The target was regulatory protein RecX from Eubacteriales, possibly a single domain of it: MGAETGDAIMDIITRITRQRGKMQIVISEQETIVVPLSLFRERPLTEGQPINLEEYDNWLMVRQYRHALDRAVACLAARAHSKHEIEQKLLRVGYRPCTVEMVLYKLEREHLLDDADFARQWVEARSGRKLGRSRIAQELRRKGIDADEAEEALSAIGEDDQLADAIALAEKAAARAKSDEDPRKTYQRIAAMLARRGFRWDIAKEALAQVLQAD

The starting design was a 72-residue minibinder: SDDDEIVKILLKLVKKKVKELKEKHPDVSEDEINQIAFHQLSRKLAKQASSKKEAKRSFKNLLKAMSMYIDE

Folding the sequences together gives this model.
């Protein structure tokens, strides 16, 4: 292939494959680019076709920014998200990292992404479902909330509230125990349940003592 | 720090690239011009990097420079 239009050696599309809603496009057997299927359909490419890669990349950057922004806004309209959640969702579509970072930056600047606020809302919702502090902390880590913001949000959890929640759960579990169940087995079963919900052991032990302590 | 000086240099490159792109593409929005500039500079820095670790650091510094530019 000789010199081509645009005063540069034109690249050739050597292979196009489709995988999981994305198009993998091999150019001159050297570079592979990933294009979301929807954007590929806007400007289809054909194997053997010459391509001006710089011009195509510029077009792709322009178009995918709008698509990524619209998708992120749609996600946020359905519920609050952490920055990490939006980042991962956009990367899975096949948008380039530079596009994803600029979308995240714009959303933060517009106050549509706020990890501190997300963490506070998450703690409030999960505490209301009677989950213990350590499980809520684990959930925040999986959401990508940094340790300082997570700890600040978790500071709103009162130990008295955690104890009351553990007691209520233990009472409900004890009321469902079979009348002939070994009391030690009942204790161990309820203790395991409270541990799975993320209650600190001293809180769980106190709750069990109040609910199951026979005179 | 060394990264702060690198970010200042990158900010100058961002301003130059954006100016060039605006002249070349007067009908393209500023947000979209910024996307093209970020992409072109990030590719250039990745090609110049001697390792994946250096490329990741360069991308992070460029992102900071882009953020500073947009905030101006």
């Amino acid at each position: 292939m000789g010199a081509e239009t645009g005063d540069a050696i034109m690249d050739i599309i050597t292979r196009i494959t489709r995988q999981r809603g994305k198009m993998q496009i091999v150019i001159s057997e050297q570079e592979t680019i990933v294009v979301p299927l929807s954007l590929f359909r806007e400007r289809p490419l054909t194997e053997g076709q010459p391509i001006n890669l710089e011009e195509y990349d510029n077009w792709l950057m322009v178009r995918q920014y709008r698509h990524a922004l619209d998708r992120a806004v749609a996600c946020l309209a359905a519920r609050a998200h952490s920055k990490h959640e939006i980042e991962q969702k956009l990367l899975r579509v096949g948008y380039r990292p530079c596009t994803v970072e600029m979308v995240l930056y714009k959303l933060e600047r517009e106050h549509l992404l706020d990890d501190a606020d997300f963490a506070r809302q998450w703690v409030e919702a999960r505490s209301g479902r009677k989950l213990g502090r350590s499980r809520i902390a684990q959930e925040l880590r999986r959401k990508g909330i940094d340790a300082d913001e997570a700890e600040e949000a978790l500071s709103a959890i009162g130990e008295d509230d955690q104890l009351a929640d553990a007691i209520a759960l233990a009472e409900k579990a004890a009321a469902r125990a079979k009348s002939d169940e070994d009391p030690r087995k009942t204790y161990q079963r309820i203790a395991a349940m409270l541990a799975r919900r993320g209650f600190r052991w001293d809180i769980a032990k106190e709750a069990l003592a109040q609910v199951l302590q026979a005179d | 720090s060394d990264d702060d000086e690198i970010v200042k240099i990158l900010l100058k490159l961002v301003k130059k690239k954006v100016k060039e792109l605006k002249e070349k593409h007067p009908d393209v929005s500023e947000d979209e011009i910024n996307q093209i500039a970020f992409h072109q500079l990030s590719r250039k820095l990745a090609k110049q990097a001697s390792s994946k670790k250096e490329a990741k650091r360069s991308f992070k510094n460029l992102l900071k420079a882009m953020s500073m530019y947009i905030d101006e």

The site was mostly helical. Helix 2 of the binder lay across the target's M61, V62, Y65, C98 and M102, a largely nonpolar patch, with salt bridges on either side: binder D31 to target K106, and binder R43 to target E31 and D57. Helix 3 of the binder ran along the target from P97 to Y105. All structures and outcomes here were computed, and none has been tested by experiment.

In the first trial, E32K+L63F was set against the starting design, and its predicted binding was inferior. Binder E32 in helix 2 had rested on target V62, and binder L63 in helix 3 on target E101. The variant could not be placed reliably on the target, and the effects of the charge reversal and the added ring could not be separated. The start remained the working design.

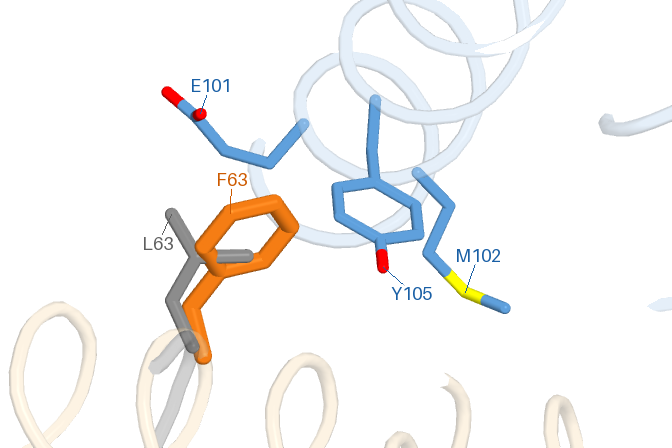
L63F is shown near target E101, M102 and Y105, with the old side chain gray, the new one orange and target residues blue. Throughout, dashed lines are the polar contacts of just the one model drawn; a bond that most other predictions lack is treated as absent in the text.

When Q35W+R43K was put into the binder, predicted affinity fell. In helix 2, Q35 had lain against target Y65 and M102, while R43 had paired with target E31 and D57. Tryptophan adds considerable bulk, whereas lysine keeps the positive charge, but the modelled complex was too uncertain to show what either did.

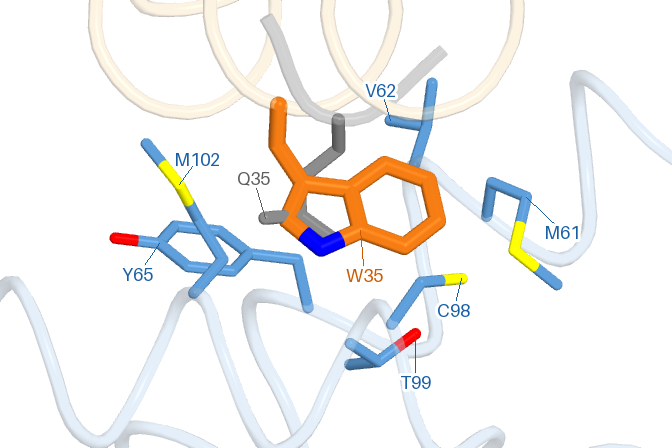
Q35W is shown among target M61, Y65, T99 and M102.

The verdict on D31M was reduced binding in the prediction. The aspartate, early in binder helix 2, had formed a salt bridge with target K106. No dependable arrangement emerged for the variant, but neutral methionine cannot pair with a lysine in that way, which may account for the decline.

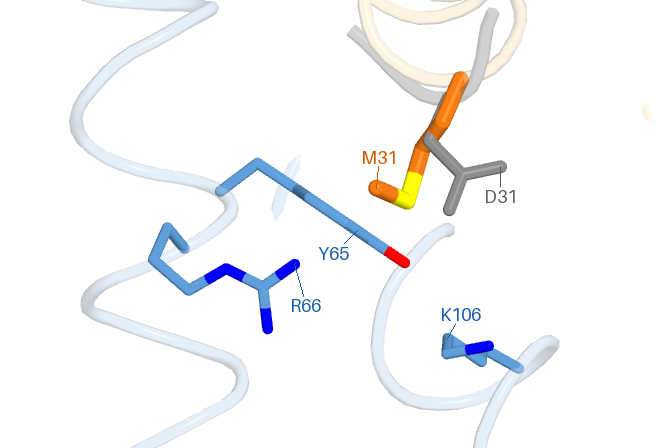
D31M is shown with target Y65, R66 and K106.

After I70F, computed affinity was lower. Binder I70 in helix 3 had sat against target M102 and Y105. Phenylalanine is also hydrophobic, so its larger, flatter shape may have been the difficulty, though its position could not be established.

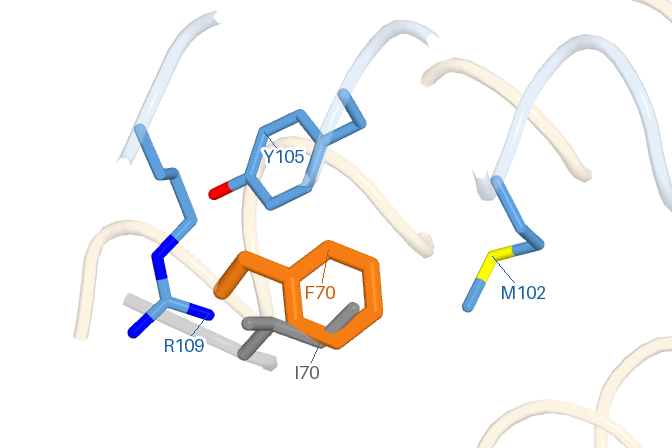
I70F is shown beside target M102, Y105 and R109.

In the M66F variant, the modelled association was weaker than in the working design. Binder M66 in helix 3 had only grazed target M102. A rigid ring may fit there less easily than a flexible chain, but there was no trustworthy structure to confirm this.

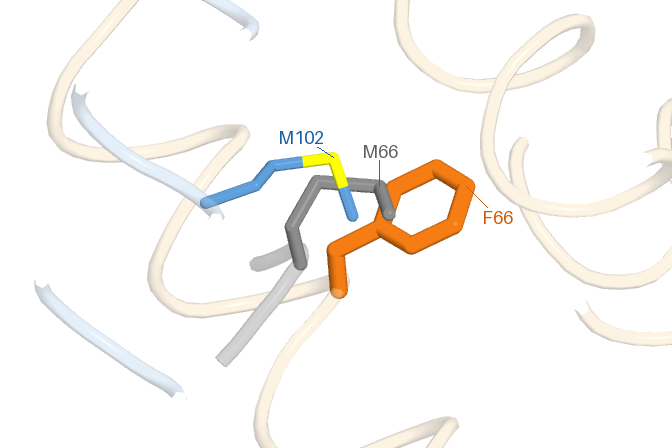
M66F is shown next to target M102.

With H25F+F59R, predicted binding went up. Binder H25, in a loop, had made no lasting contact, whereas F25 leaned on target N58. In helix 3, F59 had touched target P97, C98 and E101, and R59 instead formed a salt bridge with E101, offering that acid an opposite charge.

Elsewhere, binder V28 met target V62, and binder D31 and E32 met target Y65. Helix 3 gave up the packing of L63 on target E101 and of I70 on target M102, along with the backbone hydrogen bond from S67 to target Y105. Neither substitution could be credited alone, and both entered the working design.

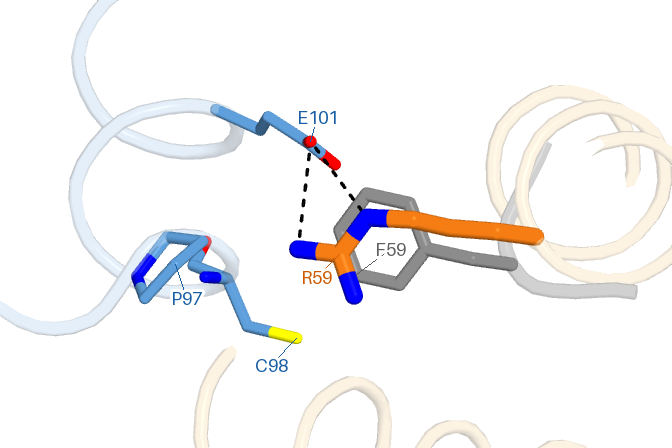
F59R is shown with target P97, C98 and E101.

Q35N was compared with the new working design, and its predicted binding was far superior. Binder Q35 had been hydrogen bonding to target T99 and the backbone of M61 while pressing on M61, Y65 and M102. Asparagine, one methylene shorter, kept those hydrogen bonds and nestled against target Y65 and T99, while binder I36 left target M61. The smaller amide probably reached the same polar partners with less crowding. N35 was carried forward.

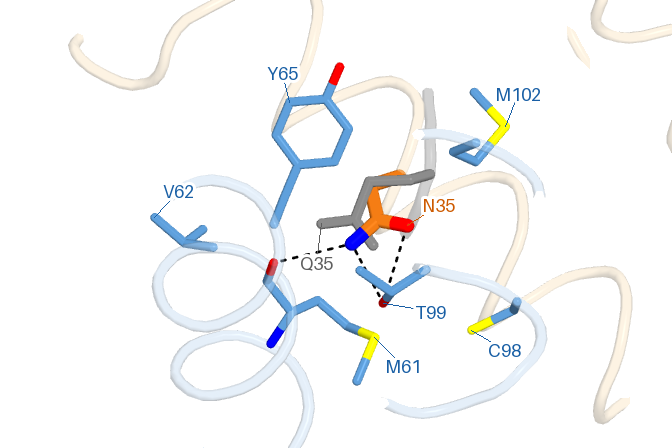
Q35N is shown among target M61, Y65, T99 and M102.

When H39M was introduced, expected affinity fell sharply. Binder H39 in helix 2 had contacted target M61, R96 and C98 and made a hydrogen bond to R96. Methionine retained only the M61 contact. This suggested that a compact polar ring suited the spot better than a flexible nonpolar chain.

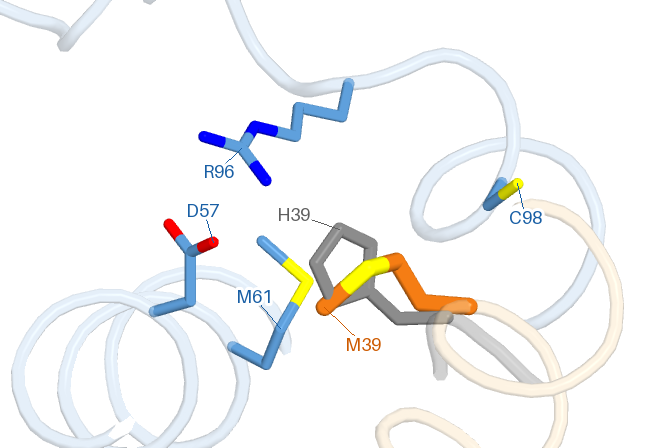
H39M is shown with target D57, M61, R96 and C98.

The computed verdict on D71I was reduced binding. At the end of binder helix 3, D71 had made a hydrogen bond to target Y105 and a salt bridge to R109. Isoleucine can form neither and merely brushed Y105. New packing between binder E32 and target R66 apparently did not compensate.

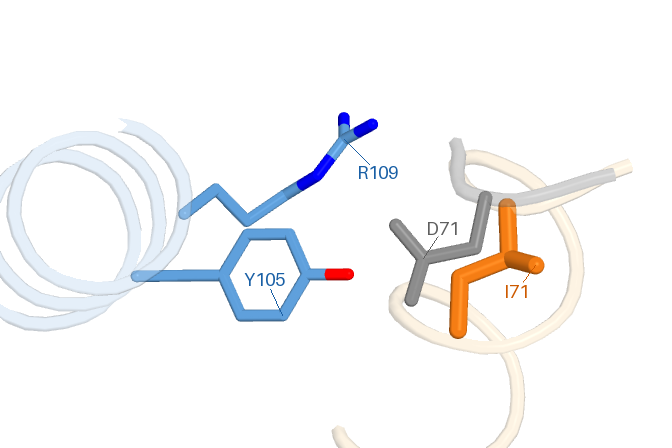
D71I is shown beside target Y105 and R109.

After E32D, predicted affinity was much lower. In the working design, binder E32 lay along target V62 and Y65 and formed a salt bridge with R66. The variant had no reliable placement. Because aspartate keeps the charge on a shorter chain, the result suggested that reach mattered here.

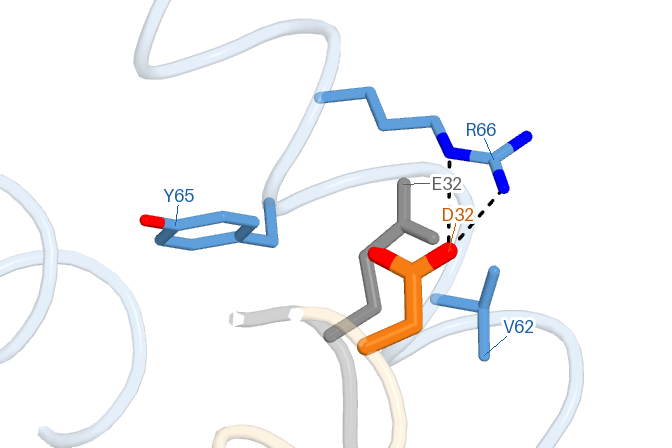
E32D is shown with target V62, Y65 and R66.

In the E32Y+I70Y variant, modelled binding was far weaker than in the working design. The first tyrosine removed the binder acid that had paired with target R66, and the second replaced an isoleucine now resting on target Y105 and R109. The complex was poorly defined, and either ring, or both, could have been responsible.

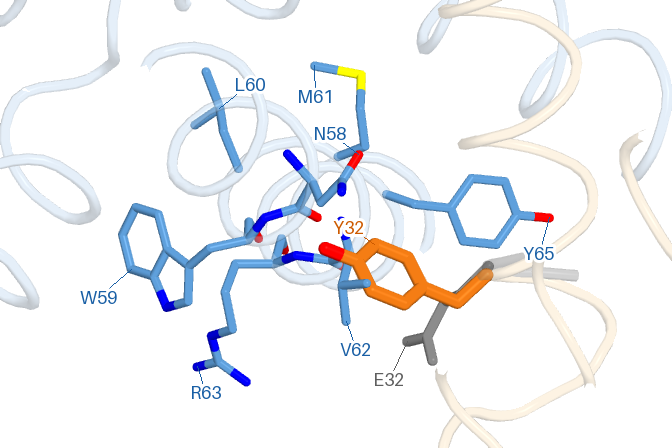
E32Y is shown near target M61, V62, R63 and Y65, with the variant laid onto the earlier design's pose.

With E32F, predicted binding went down steeply. This trial tested a ring at binder position 32 by itself, and it too gave no convincing placement. Phenylalanine might seem a natural partner for target V62 and Y65, but hydrophobic surface was apparently no replacement for glutamate's slender chain and charged tip.

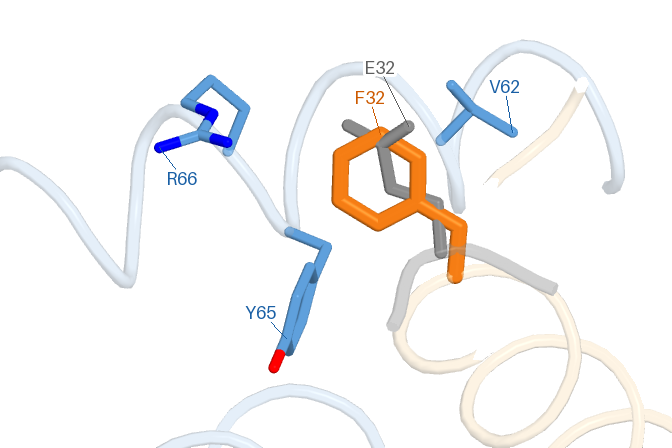
E32F is shown with target V62, Y65 and R66.

S67K was set against the working design, and its computed binding was superior. In binder helix 3, S67 had touched target Y105 and made a backbone hydrogen bond to it. Lysine kept the packing without that bond and came close to target K83, a like charge. Binder L63 regained target E101 and binder D71 settled against target Y105, while binder R59 lost its salt bridge to E101. Closer packing along helix 3 may have outweighed the electrostatic costs, though the contacts did not clearly explain the gain. K67 joined the working design.

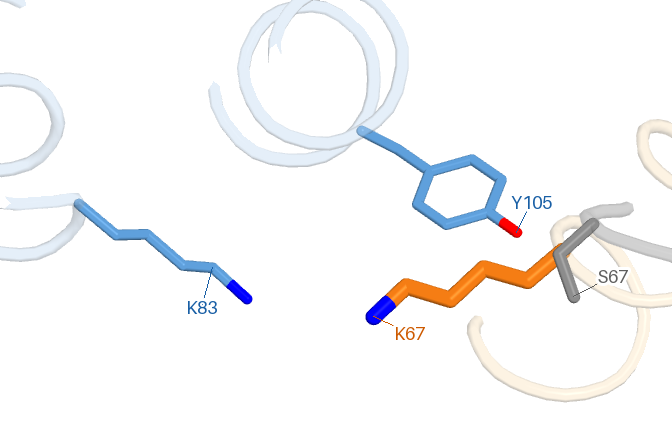
S67K is shown with target K83 and Y105.

When S42N was put into the binder, predicted affinity held about level. S42 in helix 2 had no consistent partner, and asparagine reached target C98. Binder H39 lost its own contact with C98, while binder R59 recovered its salt bridge to target E101. These changes may have offset one another, and the working design kept its serine.

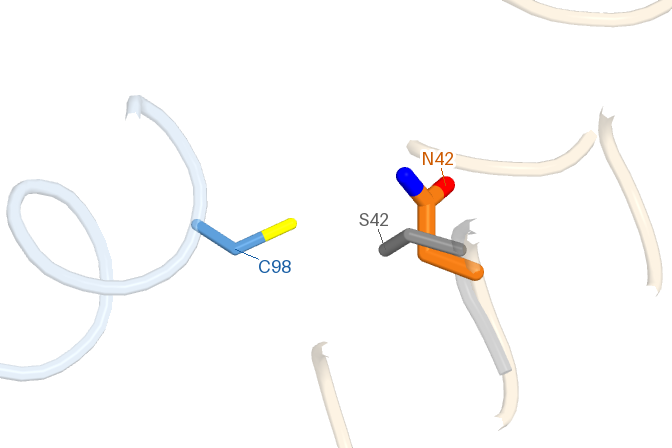
S42N is shown next to target C98.

The verdict on Q40L+D71K was greatly reduced binding in the prediction. Binder Q40 in helix 2 had hydrogen bonded to target N58, whereas leucine lay against target M61. Lysine at binder position 71 lost the hydrogen bond to target Y105 and the salt bridge to R109, whose charge it now shared.

Binder F25, E32 and R43 also parted from target N58, V62 and E31, respectively, although binder H39 gained a hydrogen bond to target T99 and binder R59 paired with target E101. The lost polar contacts were a plausible cause, consistent with D71I, but each substitution's share was unknown.

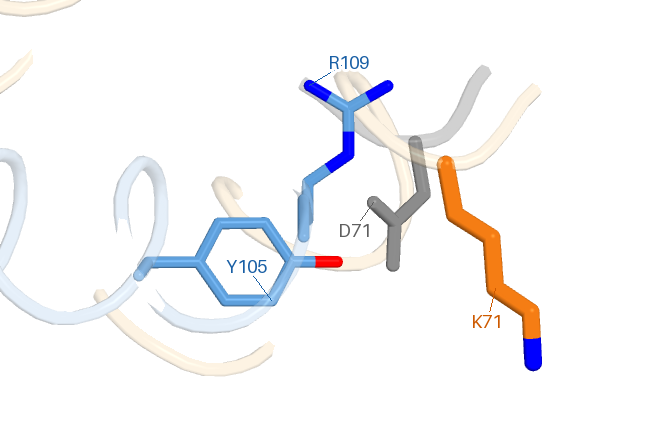
D71K is shown beside target Y105 and R109.

After N35Y+D71E, computed affinity was much lower. Binder Y35 preserved the hydrogen bonds to target T99 and the M61 backbone and added packing on M61 and M102. Binder E71 held on to target Y105 but lost the salt bridge with R109. Binder D31 gained a hydrogen bond to target Y65, while binder F25, E32 and R43 again separated from target N58, V62 and E31. The bulky ring may have displaced helix 2, though the longer acid could also have contributed.

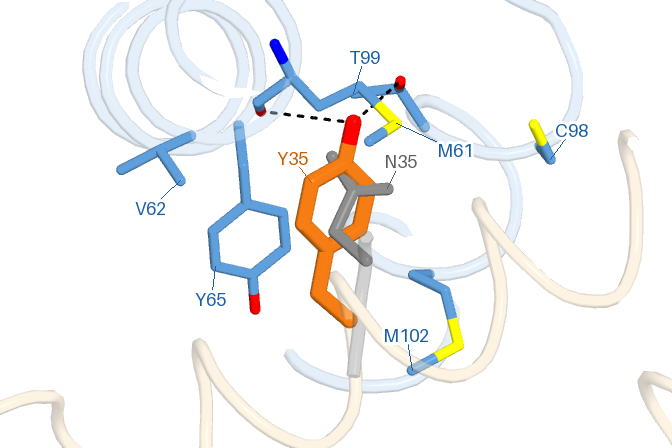
N35Y is shown among target M61, Y65, T99 and M102.

In the E32W variant, the predicted hold on the target was far weaker than in the working design. Tryptophan lay against target V62 and Y65 just as binder E32 did, and by this stage the glutamate had no salt bridge with target R66 to lose. The contacts therefore did not explain the drop, although it agreed with every other variant at this position.

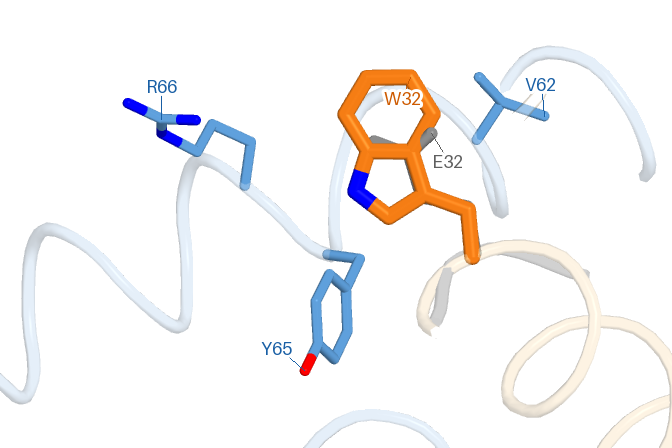
E32W is shown with target V62, Y65 and R66.

With R43K alone, predicted binding stayed about the same. Binder R43 had paired with target E31, and lysine paired with target D57 instead, so a positive charge seemed able to use either acid. This pointed to the tryptophan as the likelier problem in Q35W+R43K, although that trial used an earlier design. The working design kept R43.

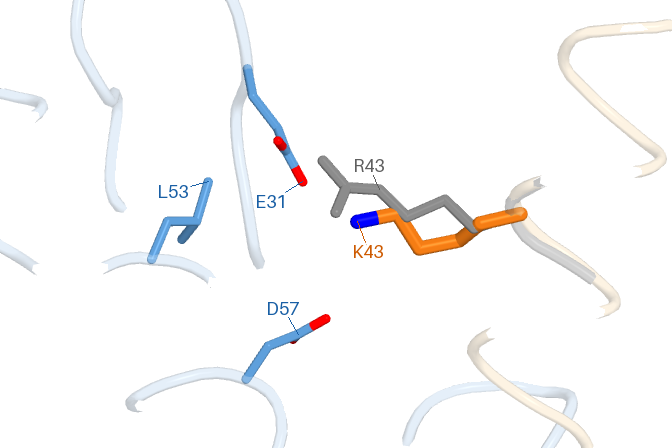
R43K is shown with target E31, L53 and D57.

The best design overall carried H25F+Q35N+F59R+S67K and was predicted to bind far better than the start: SDDDEIVKILLKLVKKKVKELKEKFPDVSEDEINNIAFHQLSRKLAKQASSKKEAKRSRKNLLKAMKMYIDE

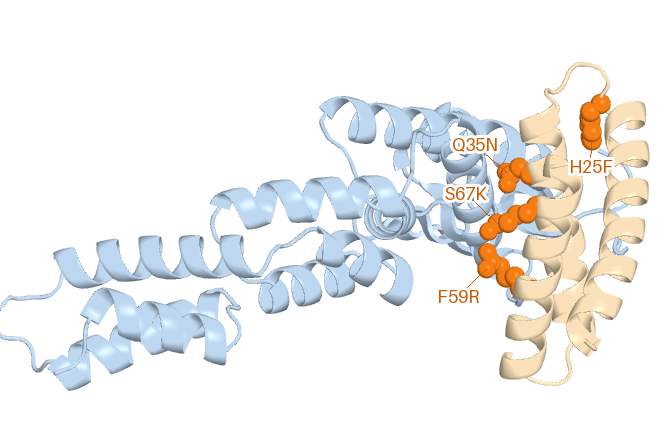
The whole final complex is shown with the target pale blue, the binder pale orange, and the side chains from H25F, Q35N, F59R and S67K as orange spheres.

Against this target, the predictions favored a binder whose helix 2 placed closely sized polar side chains on a largely nonpolar surface. The clearest preferences were asparagine at 35, bonding to target T99 and the M61 backbone, histidine at 39, beside target M61, R96 and C98, and glutamate at 32, across target V62 and Y65. Around these, they favored complementary charges: binder D31 for target K106, binder D71 for target R109 and the nearby Y105, and arginine or lysine at binder position 43 for target E31 or D57. In helix 3, they favored lysine at 67 and isoleucine at 70 against target Y105. Binder F25 and R59 were supported only as a pair.

The predictions argued against shortening binder E32, putting aromatic rings at 32, 66 or 70, replacing H39 with methionine, and trading the acids at 31 and 71 for hydrophobic residues. Large rings at 35 also looked unfavorable, though they were tried only in combination. Overall, they favored matching side-chain length and keeping polar partners over adding bulk.